A tryptophan sits on a loop of the target, just beyond a patch of aliphatic side chains, and its broad indole ring makes a good landmark. The target is the cell division protein SepF from the TACK group of archaea, possibly just one domain of it, and the binder is an 89-residue miniprotein.

Here is the target: MPLRELSDLEEIKNEIKKGNVLILRVTPLASKSIEDVKRAVNELYEFAESISGDIARLGEERVVICPPNIRIWRENRQVSNKPLPTAA

And here is the starting design: SNLNGIFAVAVKLSKKELRRIKREVRKIAKELGLTVDIVVLEHEGITYIVVVADQLPGDGIDIARASSSEEALRKLKSFLEEVKKEVDN

Structure prediction before any mutation:
Amino acid sequence: MPLRELSDLEEIKNEIKKGNVLILRVTPLASKSIEDVKRAVNELYEFAESISGDIARLGEERVVICPPNIRIWRENRQVSNKPLPTAA
Amino acid sequence: SNLNGIFAVAVKLSKKELRRIKREVRKIAKELGLTVDIVVLEHEGITYIVVVADQLPGDGIDIARASSSEEALRKLKSFLEEVKKEVDN
Repeated sequence: MPLRELSDLEEIKNEIKKGNVLILRVTPLASKSIEDVKRAVNELYEFAESISGDIARLGEERVVICPPNIRIWRENRQVSNKPLPTAA
Repeated sequence: SNLNGIFAVAVKLSKKELRRIKREVRKIAKELGLTVDIVVLEHEGITYIVVVADQLPGDGIDIARASSSEEALRKLKSFLEEVKKEVDN
């Protein structure tokens, strides 16, 4: 699912609330505004935490966001002072 | 054809088996000259191994089931070989 503009976030959040996992391609928004993609990703991160879901980067161009009860497996989880680990 | 660029296999695995499958999938992708990303999701004891092939534009996700790690690996290998065919054509 491509992230093209900030207004897409409400549809994304609604899909996650329905129990769907989304794999978002952030490149369309990033090519228009790097500041907007940073805002979007931060908002999705806060949303995922607020619903006890999960979120991680997938490669350079994607984000995976999960509803509650679906976990993204992480190999060697470290103390939380590190950047967000990638799912790969 | 309309091969999707995202494929998932649902299977019960140990952590050791999961690590082995991830390593083997990356090895096969490298041998085929493909760029892939792997995400692993866990839901109620079921492992979903999701492989994303950047070379294909499709939005859909094809999901298969496997009853063993060997069956899961065979299906993931078959997907990678199908991606290679599409890229070469």

Every structure and binding effect I describe was computed, and none was measured.

At the start, the binder's second strand ran along that loop, with V40 and E42 making backbone hydrogen bonds to target W73 and R71. On the same strand, D37, V39 and L41 covered the aliphatic patch. The binder's first helix leaned on the tryptophan, and its D54 formed a salt bridge with target R62. Each variant was built on, and compared with, the best design so far, which I call the template.

As a result of D37→N and L41→I, both on the second strand, a great deal of predicted affinity was lost. N37 still lay against target L58. But where leucine had nestled among target V21, I70 and I72, isoleucine only grazed its neighbours. Isoleucine branches closer to the backbone and probably fitted this hollow poorly, though the mutations were not separated here. The starting design remained the template.

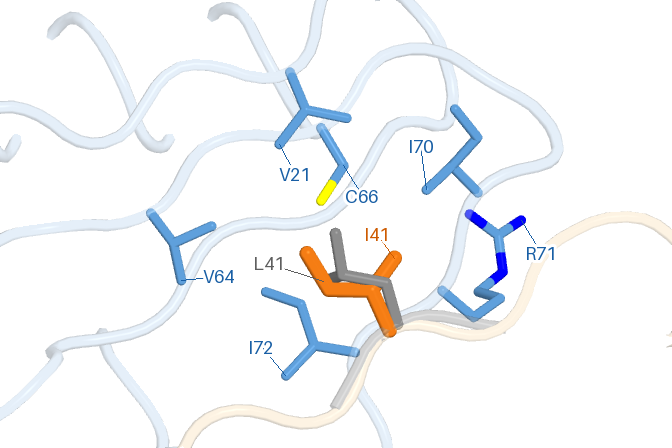
L41→I, with the old side chain in gray, the new one in orange, and target V21, V64, C66, I70, R71 and I72 in blue. Each close-up shows one of several predicted models, with close polar atoms joined by dashes; the discussion ignores those that don't recur across predictions.

So here was the deal with L18→K, in the first helix: it was predicted to bind better. Both side chains rested on target W73, so the contacts alone did not explain the gain. Lysine can lay its carbon chain along an indole while offering its charge to the ring or to water, which may have suited this spot. This variant became the template.

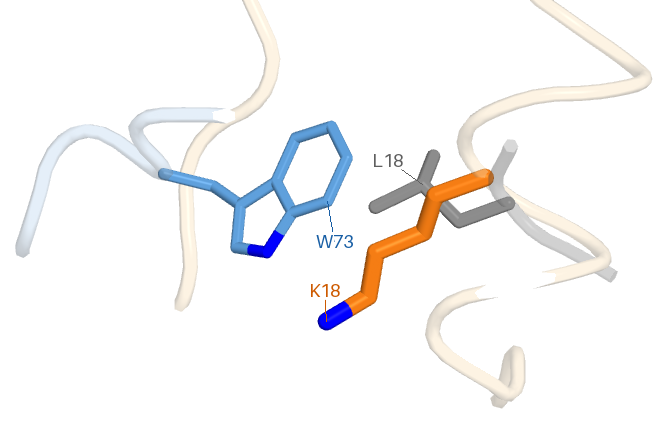
L18→K beside target W73.

When binding was assessed for H43→R with Q55→E, the variant was predicted to bind more strongly than the template. On the second strand, histidine had touched target N69 and I70, whereas arginine kept only I70. Binder position 55, in a loop, had no lasting contact before or after. The contacts offered no clear reason, and I could credit neither mutation alone. Both were carried forward.

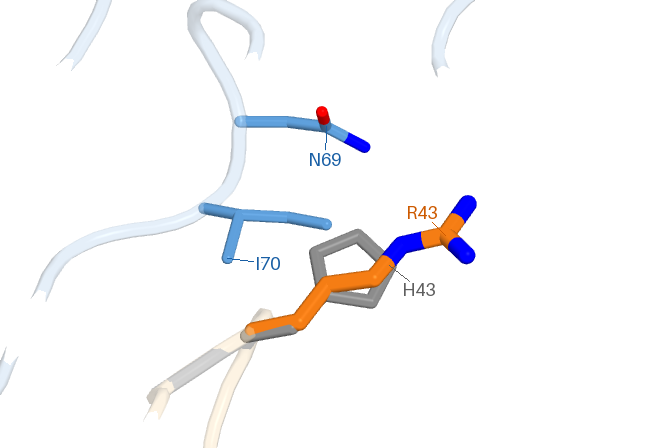
H43→R near target N69 and I70.

The way I saw it, D37→N with I61→P was a non-event for predicted binding, and the template stayed. Asparagine met target L58 as aspartate had. Proline, in the fourth strand, gave up a faint contact with target I23, and binder I6 also lost hold of that residue. Apparently neither these contacts nor the charge at binder position 37 mattered much, which pointed to L41→I as the likelier cause of the earlier loss.

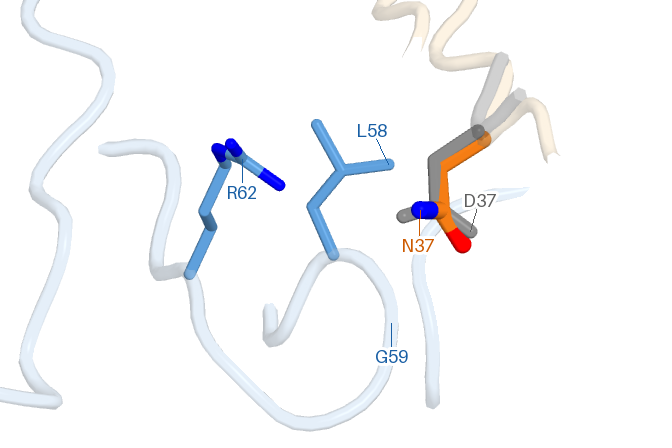
D37→N with target L58, G59 and R62.

With D37→A and V39→K, modelled affinity fell, and the pair was dropped. Alanine still reached target L58. Valine had covered target L58 and V64, while lysine lay against L58 and A56. Nearby, binder L41 shifted from target V21 toward V64 and C66, and binder D54 lost its salt bridge. A long, charged side chain on a greasy patch plausibly unsettled the strand, although the alanine may have contributed.

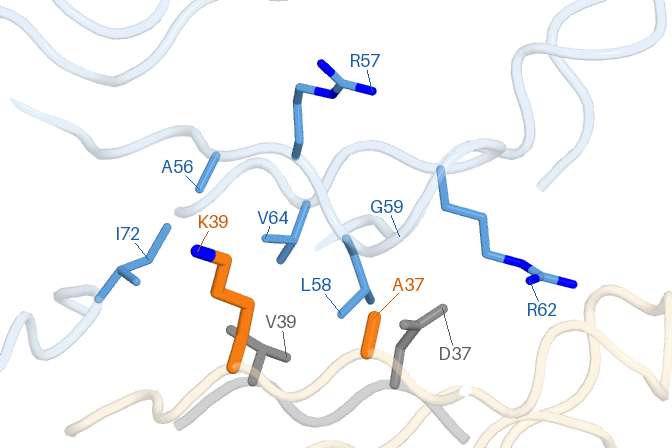
V39→K and D37→A, with target residues including A56, L58, R62 and V64.

The story with L41→F and D54→N was that predicted binding became far weaker, so neither was kept. Phenylalanine held on to target V21 and I70 but lost I72. In the binder's loop, asparagine replaced the salt bridge to target R62 with a hydrogen bond. Either could have cost something, but I suspected that a rigid ring fitted badly where leucine had sat.

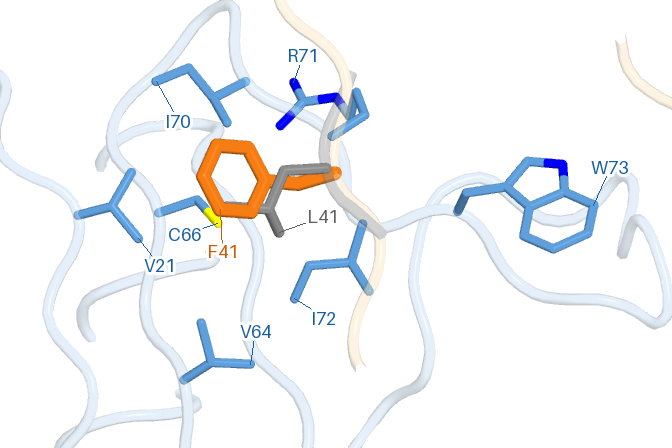
L41→F among target residues including V21, I70 and I72.

Assessed for binding, V40→I came out about level with the template in the predictions and was not adopted. Isoleucine preserved both the backbone hydrogen bond and the packing with target W73. A backbone bond needs no particular side chain, and both of these residues suit a strand, so the extra carbon seemed to add nothing.

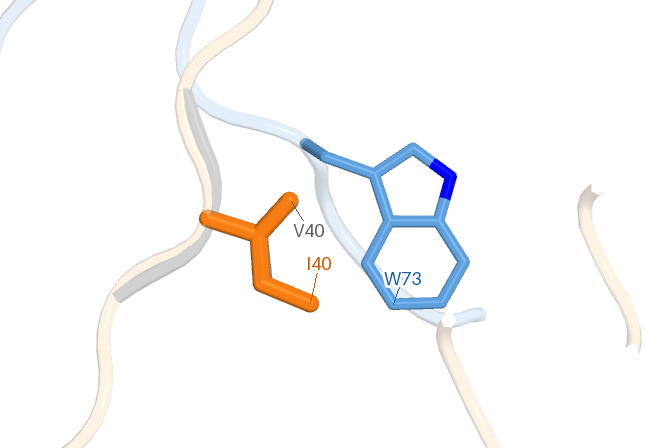
V40→I next to target W73.

As I read it, K22→M with V52→F was a large loss for computed binding. In this template, K22 on the first helix formed a salt bridge with target E75, whereas methionine merely brushed E75 and W73. On the third strand, valine had touched target R62, and phenylalanine reached I23 and L58 too. Yet binder I6 came away from target I23, and binder L41 from target V21. The ring may have crowded the interface while a charge pair was also lost. The template was unchanged.

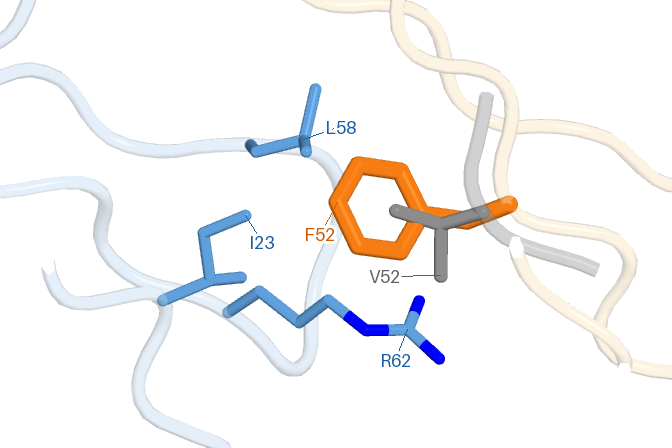
V52→F with target I23, L58 and R62.

As a result of K22→M paired with I38→L, predicted affinity declined, and this variant was set aside. Methionine lost the salt bridge and found no stable partner, while binder position 38, on the second strand, skimmed target L58 either way. Binder R19 also lost contact with target E75, and binder V39 with target V64. Both methionine variants thus suggested that positive charge near E75 was useful, though neither tested it alone.

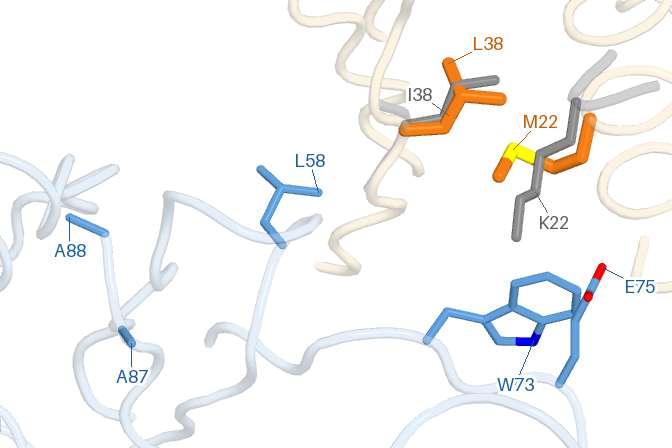
K22→M and I38→L, with target residues including L58, W73 and E75.

Here was the deal with D54→L and K77→R: the variant was expected to bind better. Leucine gave up the salt bridge to target R62 and kept only a glancing contact. Binder position 77, in the second helix, had no regular target contact with either side chain. So the contacts did not account for the gain. Perhaps the bridge did little to repay the cost of stripping water from its charges. Both mutations entered the template.

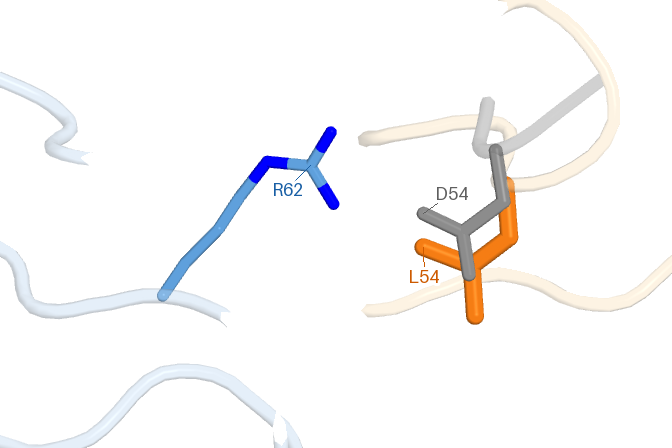
D54→L beside target R62.

For V40→I with I61→V, binding was computed to be about as strong as the template's. Isoleucine again maintained the backbone bond and packing at target W73, and the shorter valine lost a marginal contact with target I23. That agreed with the earlier signs of tolerance at both binder positions. Neither mutation was carried forward.

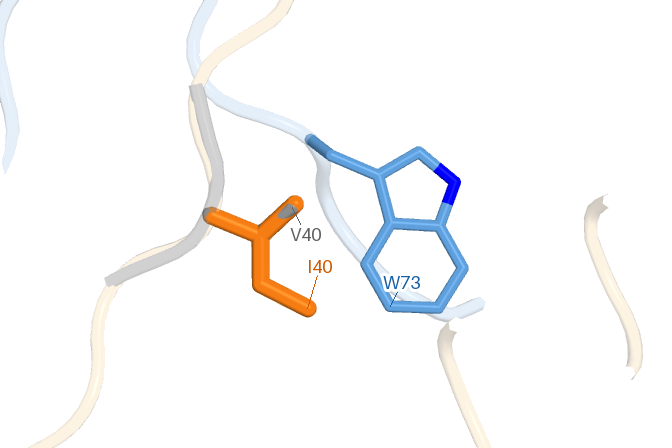
V40→I and target W73.

To my eye, V51→R with I63→V was a heavy loss for predicted binding, and the template stood. These positions, on the third and fourth strands, had no persistent target contact before or after, and a new contact between binder E42 and target W73 hardly explained the drop. My guess was that arginine, replacing a small hydrophobic residue, disturbed the binder's own fold.

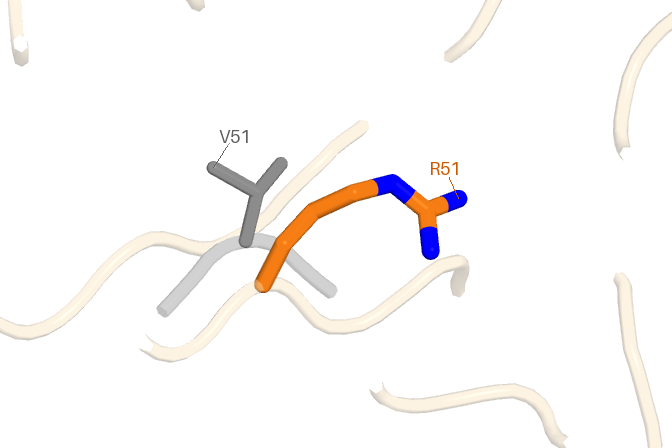
V51→R, with no target residue close enough to be drawn.

Following A10→G and D59→E, computed affinity went down, and both were discarded. In the template, loop residue D59 lay against target M1 and formed a salt bridge with target R25. Glutamate, with the same charge but a longer reach, held neither. Binder position 10 made no stable target contact, but glycine is a poor strand former and could have loosened the first strand.

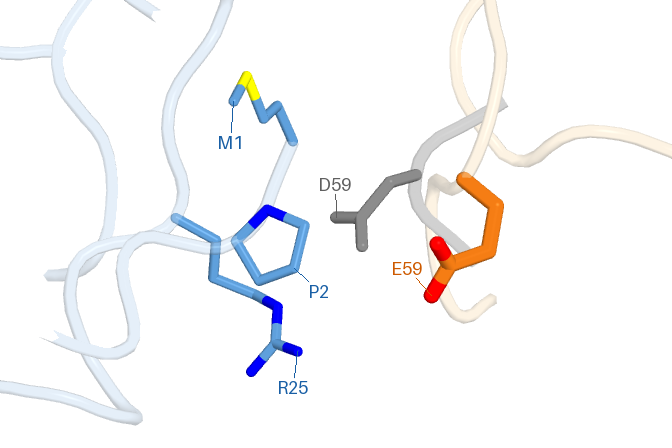
D59→E with target M1, P2 and R25.

The upshot of K15→S with I63→V was about the same predicted binding, so the template remained. Serine, like lysine, only grazed target W73 from the first helix, and binder position 63 still had no regular partner. That made V51→R the likelier culprit in the earlier pairing with I63→V. Binder D59 also lost target M1 and R25 here at no evident cost, so those contacts alone probably did not explain the preceding loss.

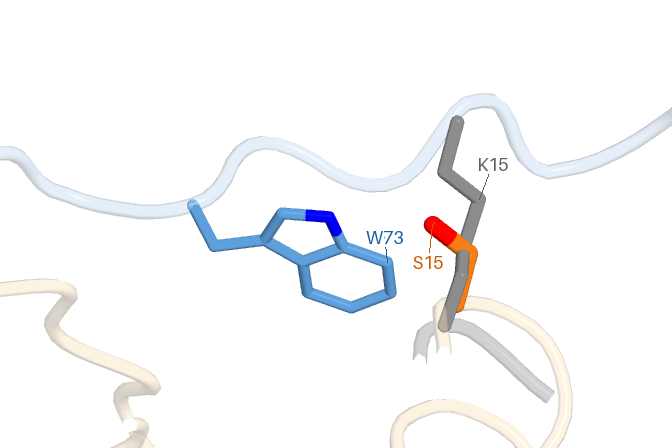
K15→S near target W73.

When D37→T with I38→A was assessed, it was predicted to bind far less strongly than the template and was not kept. Threonine still rested on target L58, and alanine brushed it as isoleucine had, leaving the drop unexplained by contacts. Since asparagine had been tolerated at binder position 37, I suspected that shrinking I38 removed support beneath the second strand, but I could not clear the threonine.

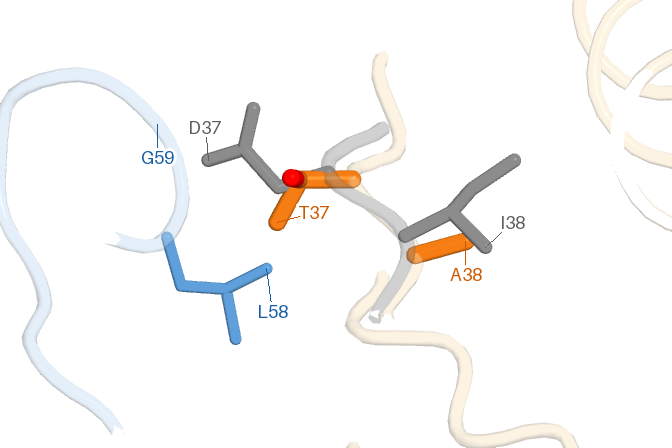
D37→T and I38→A with target L58 and G59.

In my view, K15→S with V40→I made no real difference to modelled binding. Both positions kept their contacts with target W73, faint for serine and close for isoleucine. Once more, binder D59 let go of target M1 and R25 without a clear penalty. The template stayed as it was.

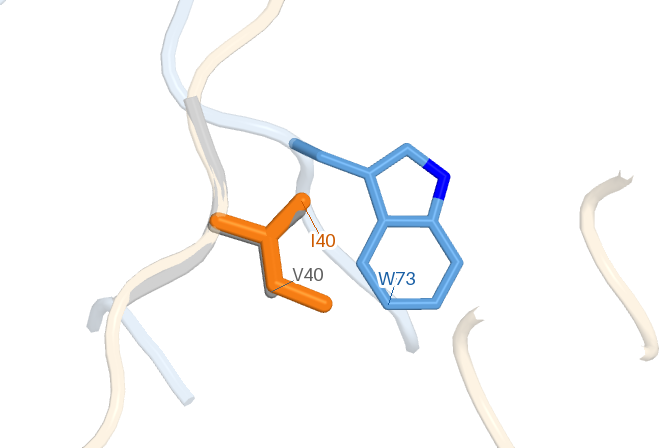
V40→I alongside target W73.

As a result of K18→Q and L54→D, predicted affinity dropped sharply. Lysine had lain against target W73, while glutamine scarcely reached it. Binder R19 lost its packing against target W73 and E75, and binder D59 came away from target M1. Aspartate restored the salt bridge to target R62, but that did not rescue the variant. A weaker hold on the tryptophan would fit the earlier gain from L18→K, although the reversion may have shared the blame.

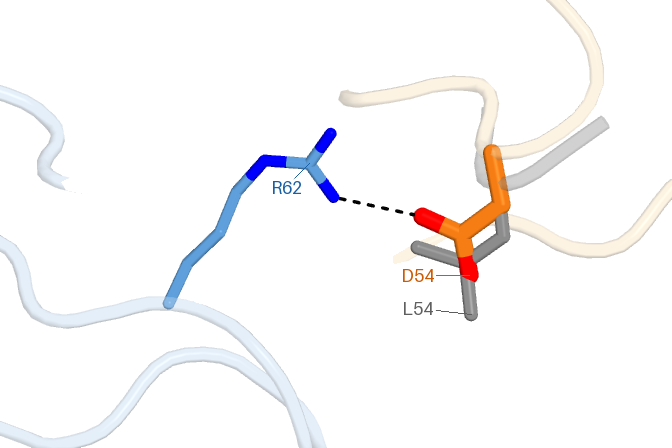
L54→D beside target R62.

The best design was therefore the template carrying L18→K, H43→R, D54→L, Q55→E and K77→R. It was predicted to bind far better than the starting design, and its interface was modelled with confidence.

Here is its sequence: SNLNGIFAVAVKLSKKEKRRIKREVRKIAKELGLTVDIVVLEREGITYIVVVALELPGDGIDIARASSSEEALRKLRSFLEEVKKEVDN

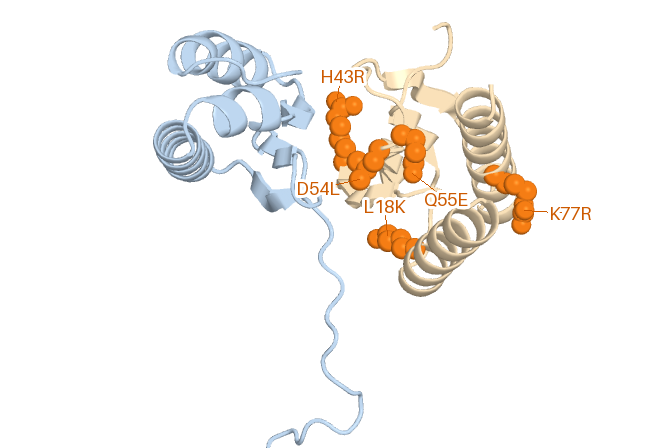
The whole final complex, with the target in pale blue, the binder in pale orange, and side chains that differ from the start as orange spheres.

So what did this target want? The predictions favored a binder strand that paired, through the backbone of V40 and E42, with target W73 and R71. Along that strand they favored well-fitted aliphatic side chains: V39 on target L58 and V64, L41 among target V21, I70 and I72, and either valine or isoleucine at position 40. On its flanks, aspartate or asparagine at 37 met target L58, and R43 met target I70.

On the binder's first helix, they favored long, positive side chains. K18 against target W73 was the only gain traced to a single mutation, while R19 touched the same ring and formed a salt bridge with target E75. The salt bridges to target R62 and R25 appeared dispensable.

The warnings all came from paired mutations, so they were less certain. The predictions favored keeping V52 small beside target R62 and leaving A10, K22, I38 and V51 in place, and they went against designs with lysine at binder position 39, glutamine at 18, or isoleucine or phenylalanine in place of L41.